# Shaping a minibinder for a mechanosensitive channel

A lone phenylalanine sits among the strand residues of this site, where an exposed sheet edge runs beside a partly hydrophobic helix. The target is the small-conductance mechanosensitive channel of Pseudomonas amygdali, possibly just one domain of it, and the binder is a 93-residue minibinder.

Target sequence: MLNLVGNNKIFSDTIINFSSNDFRSVELTAILPGTADEQAIIPRLKDQIARLPNVLSSPAVDVHLSSTTADFITLSVRPYCHNNHYDSVHRQTLALIRALMLNMS

Starting binder: GGPRDININIRLTDDGTVITFDVNIHLDEDGTITTVVDVTFDDDGGSPDVQASVVRDDNDIFIIINNDDTDIIIFIDVDDTVSLDDDFSITIV

In silico complex, binder last:
Amino acid sequence: MLNLVGNNKIFSDTIINFSSNDFRSVELTAILPGTADEQAIIPRLKDQIARLPNVLSSPAVDVHLSSTTADFITLSVRPYCHNNHYDSVHRQTLALIRALMLNMS
Amino acid sequence: GGPRDININIRLTDDGTVITFDVNIHLDEDGTITTVVDVTFDDDGGSPDVQASVVRDDNDIFIIINNDDTDIIIFIDVDDTVSLDDDFSITIV
């Protein structure tokens, strides 16, 4: 549980118990057909992901368009959670993206 | 329609390391879908584990590519596909 940050840091006689990372992002890239309406999809993903269990409200979920071509658009999807919830949030976010894409067809 | 091939080249650049995914999706006339994902690294022999899987729901294809830090999900709706072409390049930074 207690971790020291960096090998050049020395703690005084008041040892503070650190977590080296209280929270982390889940990082997903969604590649959608170029006909997809990202202006409608992005707020829906943000809202639905923010409502998942154990997704932090601060930092807020980041969903944004990262690139477009004629045939594909690419979204970056980054919810935040505490380290001990990473696997759960990862799986649930993936399932949400899949469900949203299925409903687009 | 006849058989179709969809090829997607994805380049992931992460701080000087390039990972390339070559995704081929082959659709037979009988409705059989076959997907191959080839992974190439340009670094000097790091061996990060990269996994690729295909999930199908009727004519919807999801290709899920995982590494330690990121997932890439590609959605293809075969019934509403735009073009029979063919080769696509996507760069992720």

All structures and binding changes here are computed, and none is confirmed by measurement. Each mutant is made from and compared with the template, the best design so far. Swaps are always in the binder.

## 1. D60R, I64F, I74M

Is binding to the target preserved in the D60R, I64F, I74M mutant?

Prediction: Preserved and greatly improved. The starting design has no reliable pose, but this mutant docks. On the binder's fifth strand, R60 hydrogen-bonds to the backbone of target M101 and M104, and F64 lies against target R98. On the sixth, M74 meets target I31 and F72. Arginine can donate hydrogen bonds to carbonyls at a helix end, which aspartate cannot, though the swaps share the credit. This mutant becomes the template.

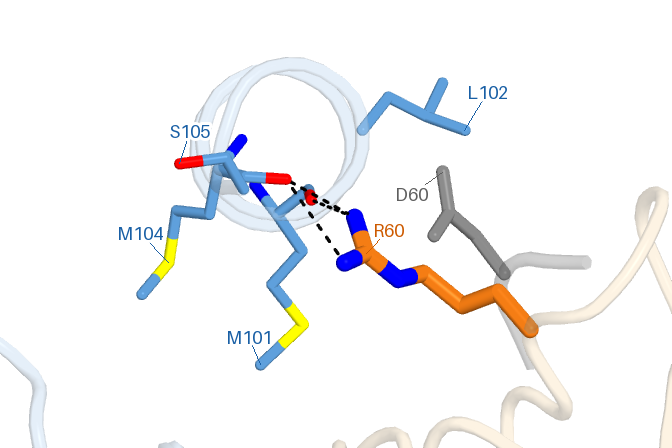
D60R near target M101, L102, M104 and S105, with the old side chain gray, the new one orange and target residues blue. The close-ups each come from a single predicted structure, whose polar contacts are dashed; only those that persist from model to model count as bonds in the text.

## 2. M74I, F75P, I90Q

True or false: M74I, F75P and I90Q together would boost affinity.

Prediction: False; affinity falls sharply, and no dependable pose remains. In the template, binder M74 and seventh-strand I90 cover target I31 and F72, while binder F75 rests on target P33, M101 and M104. Proline disrupts strands and glutamine is polar, so either could contribute. The template stays.

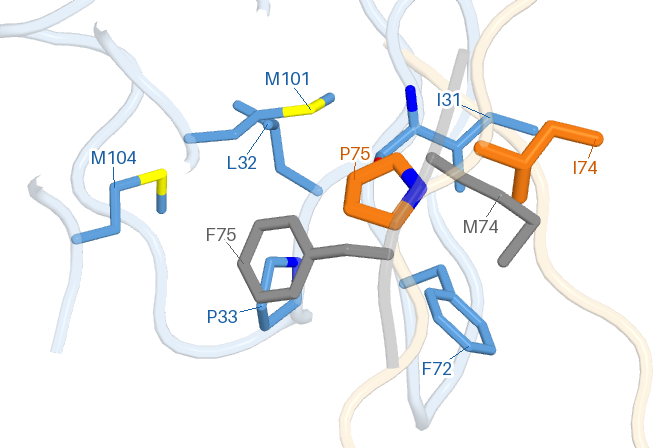
F75P and M74I, laid onto the earlier pose, near target I31, P33, F72 and M101.

## 3. D69V

Classify the effect of D69V on binding as increased, decreased or unchanged.

Prediction: Increased. This loop position only grazes target E27 with either side chain. However, neighboring binder T70 gains hydrogen bonds to the backbone and side chain of target T29, while binder D71 leaves target L28. Removing a negative charge near a glutamate may let the loop settle. D69V joins the template.

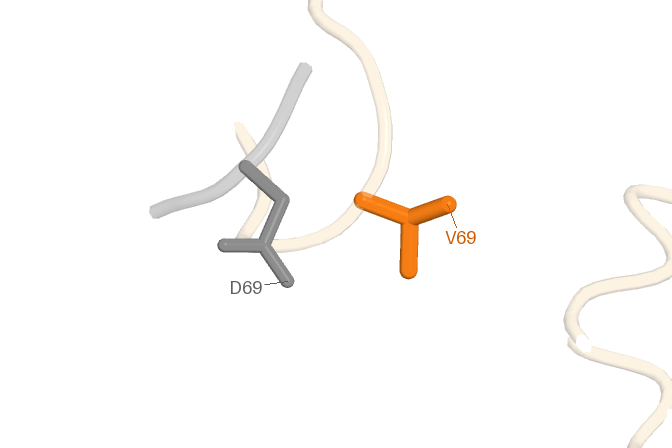
D69V, with no target residue close enough to draw.

## 4. I72V

How would binding shift if the binder took on I72V?

Prediction: It would probably not shift. Both side chains touch target I31 from the sixth strand. Valine keeps the branched, strand-friendly shape, so the missing methyl group seems dispensable. The template keeps I72.

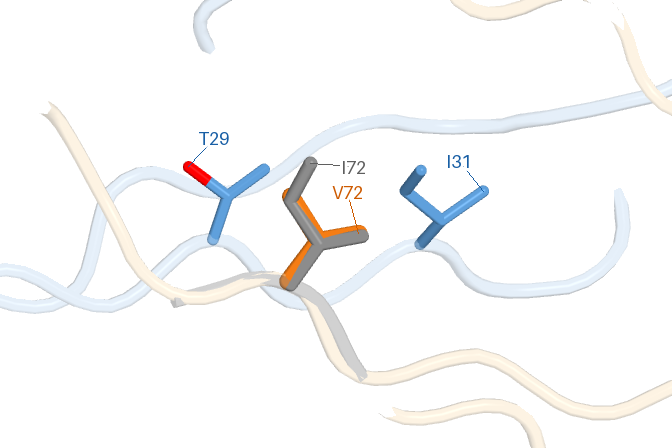
I72V beside target T29 and I31.

## 5. G2I, I73F, M74I

Is binding preserved in the G2I, I73F, M74I mutant?

Prediction: No, it's greatly reduced. Binder F73 still pairs with the backbone of target T29 and I31 but loses target M101, and the shorter I74 no longer reaches target F72. Binder R60 trades its backbone hydrogen bonds for one to target S105. Loop position 2 makes no lasting contact either way. A bulky ring at 73 may disturb the fit against the helix, but no swap is isolated. None is kept.

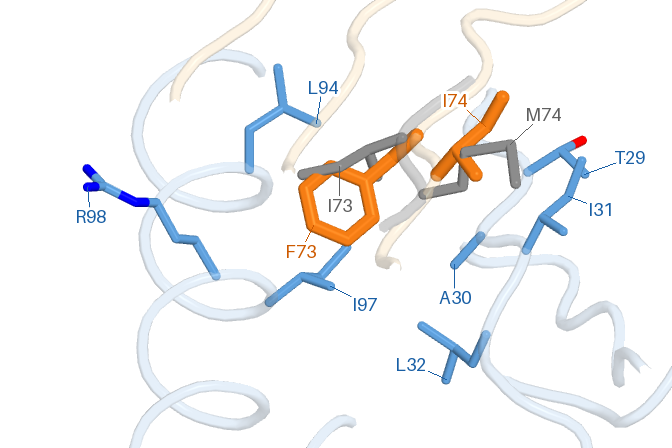
I73F and M74I among target T29, I31, L94, I97 and R98.

## 6. F75M

True or false: F75M would boost affinity.

Prediction: False; affinity goes down. Phenylalanine on the sixth strand spans target P33, M101 and M104, whereas methionine holds only M101. A new hydrogen bond from binder R60 to the target L102 backbone apparently cannot compensate. The broad ring seems to fill this hydrophobic patch better, and F75 stays.

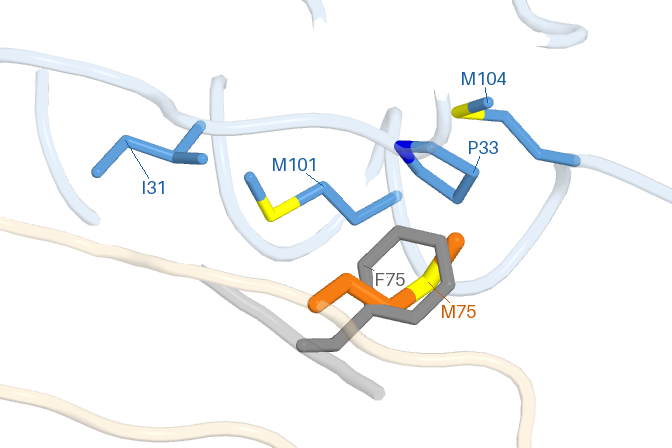
F75M near target I31, P33, M101 and M104.

## 7. R60V, F62W, I92T

Is binding increased, decreased or unchanged by R60V, F62W and I92T?

Prediction: Greatly decreased. Binder V60 cannot make arginine's hydrogen bonds, and T92 gives up the contact with target T29. On the fifth strand, W62 keeps target M101 and L102 and adds R98. The pose moves, bringing binder D86 near the like-charged target D71. The lost contacts plausibly outweigh the larger ring, and the template stands.

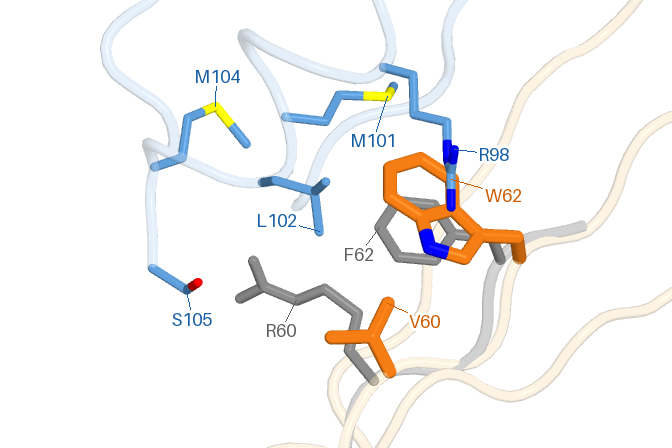
F62W and R60V near target R98, M101, L102 and M104.

## 8. I92S

How would binding respond to I92S?

Prediction: It would likely weaken. Isoleucine on the seventh strand leans on target T29, while the small, polar serine has no steady partner. Although binder I10 picks up target I31, the result suggests that nonpolar bulk at 92 matters. I92 stays.

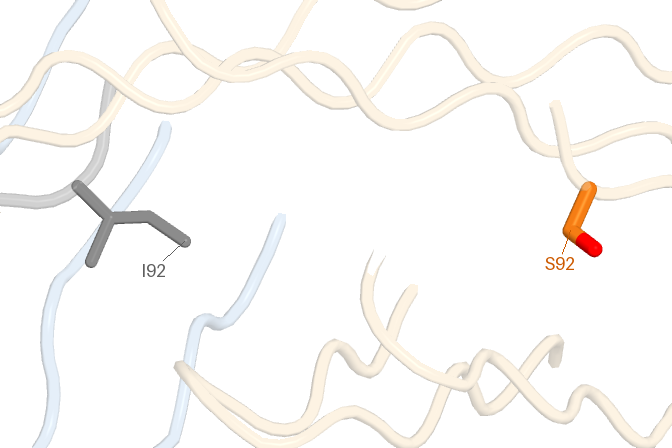
I92S, with the old binder laid onto the new pose and no target residue close enough to draw.

## 9. D57N

Is binding preserved in the D57N mutant?

Prediction: Yes, essentially preserved. Aspartate and asparagine both just brush target L102 from the fourth strand, so charge at this fringe position seems unimportant. The template keeps D57.

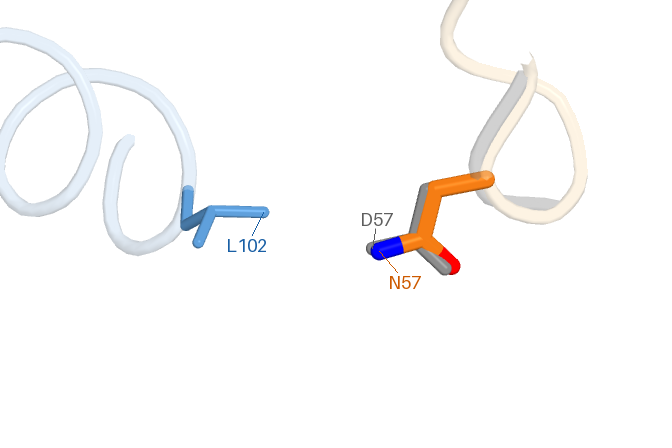
D57N beside target L102.

## 10. R60Y, F64H, F75Y

True or false: R60Y, F64H and F75Y together would boost affinity.

Prediction: False; affinity drops steeply, with no trustworthy pose. The swaps remove binder R60's hydrogen-bonding group and put more polar rings at F64, now against target L94, and at F75, over target P33, M101 and M104. Any of these could be costly, and none is kept.

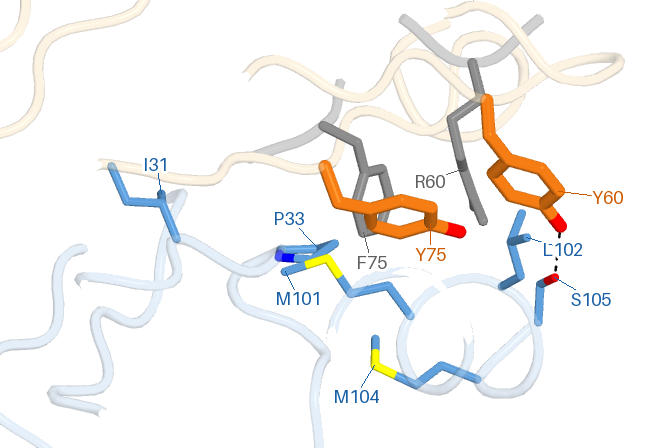
F75Y and R60Y near target P33, M101, L102 and M104.

## 11. R60I, D71E, I72V

Classify the effect of R60I, D71E and I72V on binding.

Prediction: Greatly decreased, with no convincing docking. In the template, binder D71 pairs with the backbone of target E27 and T29 and hydrogen-bonds to target H90. Since I72V alone is neutral in the models, suspicion falls on the lost arginine or on a glutamate too long for that geometry. The template stays.

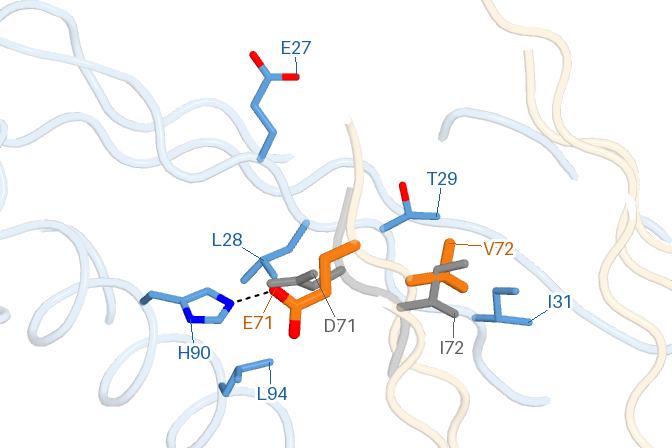
D71E and I72V near target E27, T29, I31 and H90.

## 12. F88M

How would binding shift with F88M?

Prediction: It would probably hold level. Either side chain rests on target F72 from the seventh strand, suggesting that hydrophobic contact suffices without a ring. The template keeps F88.

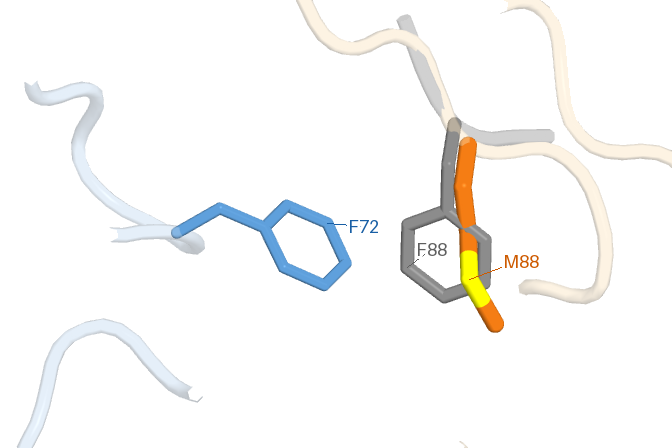
F88M beside target F72.

## 13. P48V, I73L, D86F

Is binding preserved in the P48V, I73L, D86F mutant?

Prediction: Preserved and improved. Binder L73 keeps the strand pairing and its contacts with target I97, R98 and M101, but releases A30 and L94. Binder D71 regains target L28. Loop position 48 and strand position 86 have no steady target contact before or after. The contacts do not clearly explain the gain, and all three swaps enter the template.

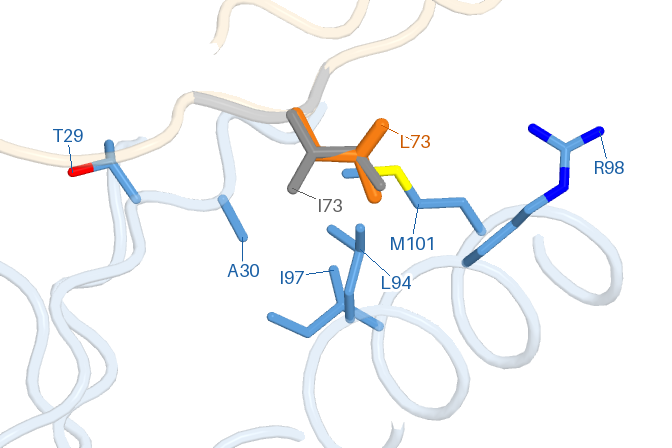
I73L among target A30, L94, I97, R98 and M101.

## 14. D58K, T70R, F75L

True or false: D58K, T70R and F75L together would boost affinity.

Prediction: False; affinity goes far down. Binder R70 forms a salt bridge with target E27, but threonine's hydrogen bonds to the target backbone vanish, as does binder D71's pairing with E27. Binder L75 keeps phenylalanine's partners and adds a backbone bond to target I31, while loop position 58 stays clear of the target. The salt bridge may be a poor trade for those lost bonds. The template stands.

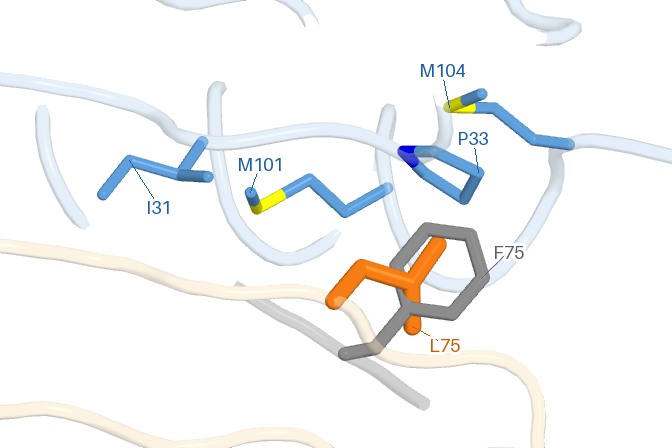
F75L near target I31, P33, M101 and M104.

## 15. Q51E, T70R, F75L

Is binding increased, decreased or unchanged by Q51E, T70R and F75L?

Prediction: Greatly decreased. Binder R70 again exchanges backbone hydrogen bonds for the salt bridge to target E27, and now also approaches the positively charged target R78. Binder L75 loses target M101, and the pose shifts. Position 51, on the fourth strand, makes no lasting contact. Charge repulsion may add to the damage, and nothing is carried forward.

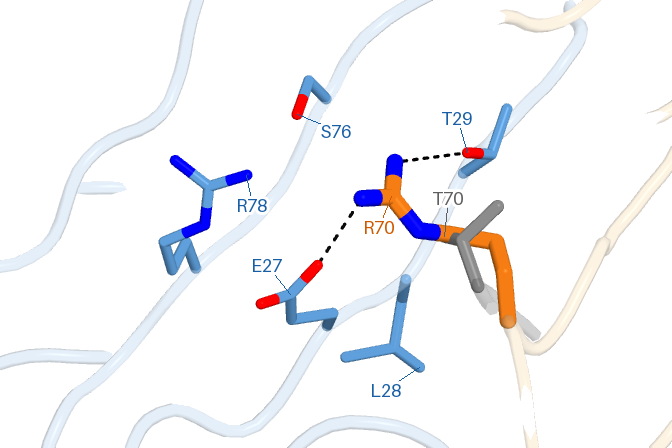
T70R near target E27, L28, T29 and R78.

## 16. Q51E, F75L, V93Q

How would binding shift with Q51E, F75L and V93Q?

Prediction: It would likely weaken. Binder L75 bonds to the target I31 backbone but again misses M101, and binder L73 and M74 lose target R98 and F72, respectively. Binder position 51 stays out of contact, and terminal position 93 skims target R78 instead of S66. The milder predicted loss hints that T70R adds harm in the previous two mutants, though other swaps differ too. The template stays.

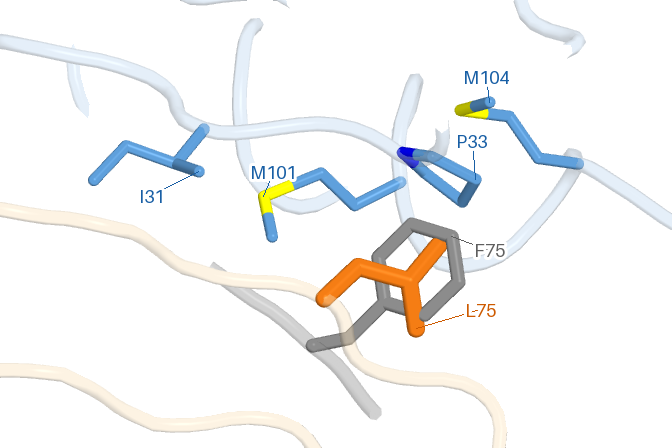
F75L beside target I31, P33, M101 and M104.

## 17. F75E, I90F, I92H

Is binding preserved in the F75E, I90F, I92H mutant?

Prediction: No, it's severely reduced, and no credible pose emerges. Glutamate brings charge to the hydrophobic patch under binder F75. Rings replace binder I90, which touches target I31 and F72, and binder I92, which touches target T29. Burying a charge is a plausible cause, though not an isolated one. None of the swaps is kept.

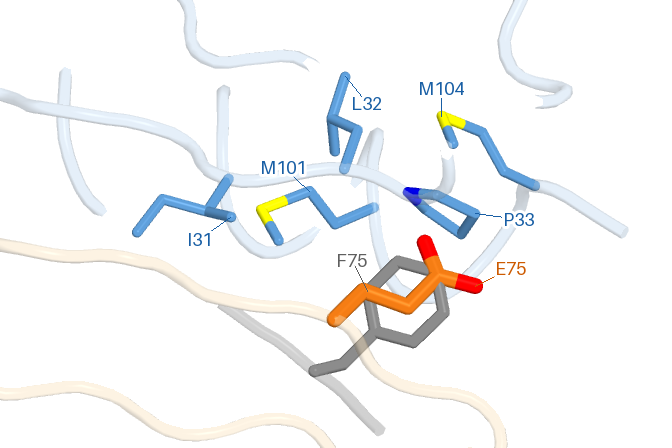
F75E near target I31, P33, M101 and M104.

## 18. L73V

True or false: L73V would boost affinity.

Prediction: False; affinity goes down. Valine keeps the strand pairing and picks up target A30 and L94, but loses R98. Binder D71 and M74 also slip off target L28 and F72. Valine may be too short to span the gap to the helix as well as leucine does, and L73 stays.

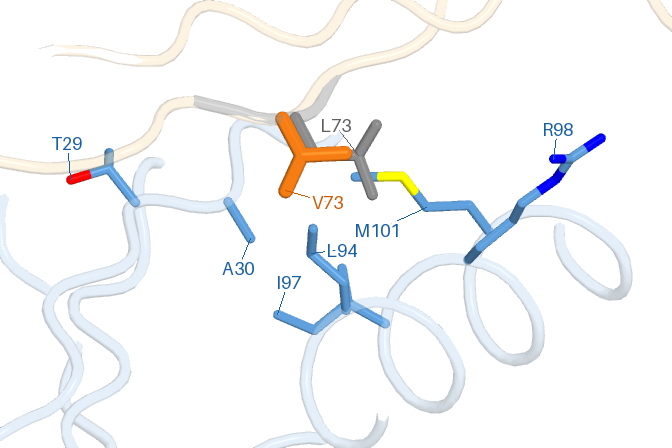
L73V among target A30, L94, I97, R98 and M101.

## The best design

The best design is mutant 13, carrying P48V, D60R, I64F, D69V, I73L, I74M and D86F. It is predicted to bind far better than the start, with a confidently modelled interface.

Final binder: GGPRDININIRLTDDGTVITFDVNIHLDEDGTITTVVDVTFDDDGGSVDVQASVVRDDNRIFIFINNDVTDILMFIDVDDTVSLDFDFSITIV

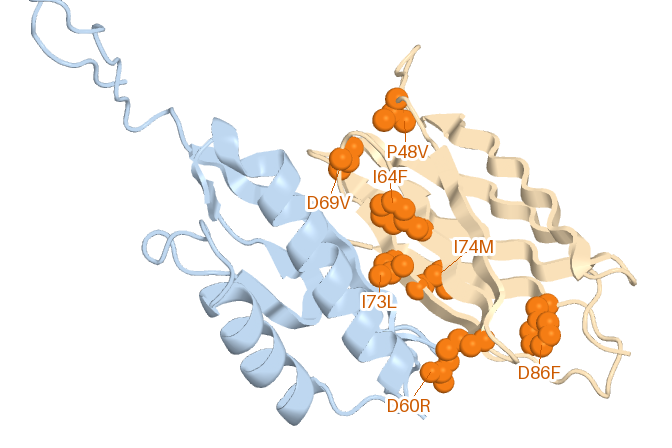
The final complex, with the target pale blue, the binder pale orange and side chains that differ from the start as orange spheres.

## What does this target want?

The predictions favor a binder that extends the target's sheet, with binder D71 and L73 pairing along target E27, T29 and I31. Binder T70 adds hydrogen bonds there, D71 reaches target H90, and position 69 does better with valine than aspartate.

On the helix side, they favor leucine over valine at binder 73 and phenylalanine over methionine at 75. Binder F62 and F64 add hydrophobic cover, and R60 bonds to the backbone at the helix end. Across the sheet, binder I72, M74, F88 and I90 cover target I31 and F72, and I92 rests on target T29. Valine serves at binder 72 and methionine at 88.

The models argue against small polar residues at binder 92. They also disfavor replacing R60, shortening M74, putting arginine at 70, or placing proline or polar groups at 75, though that evidence comes only from combined swaps.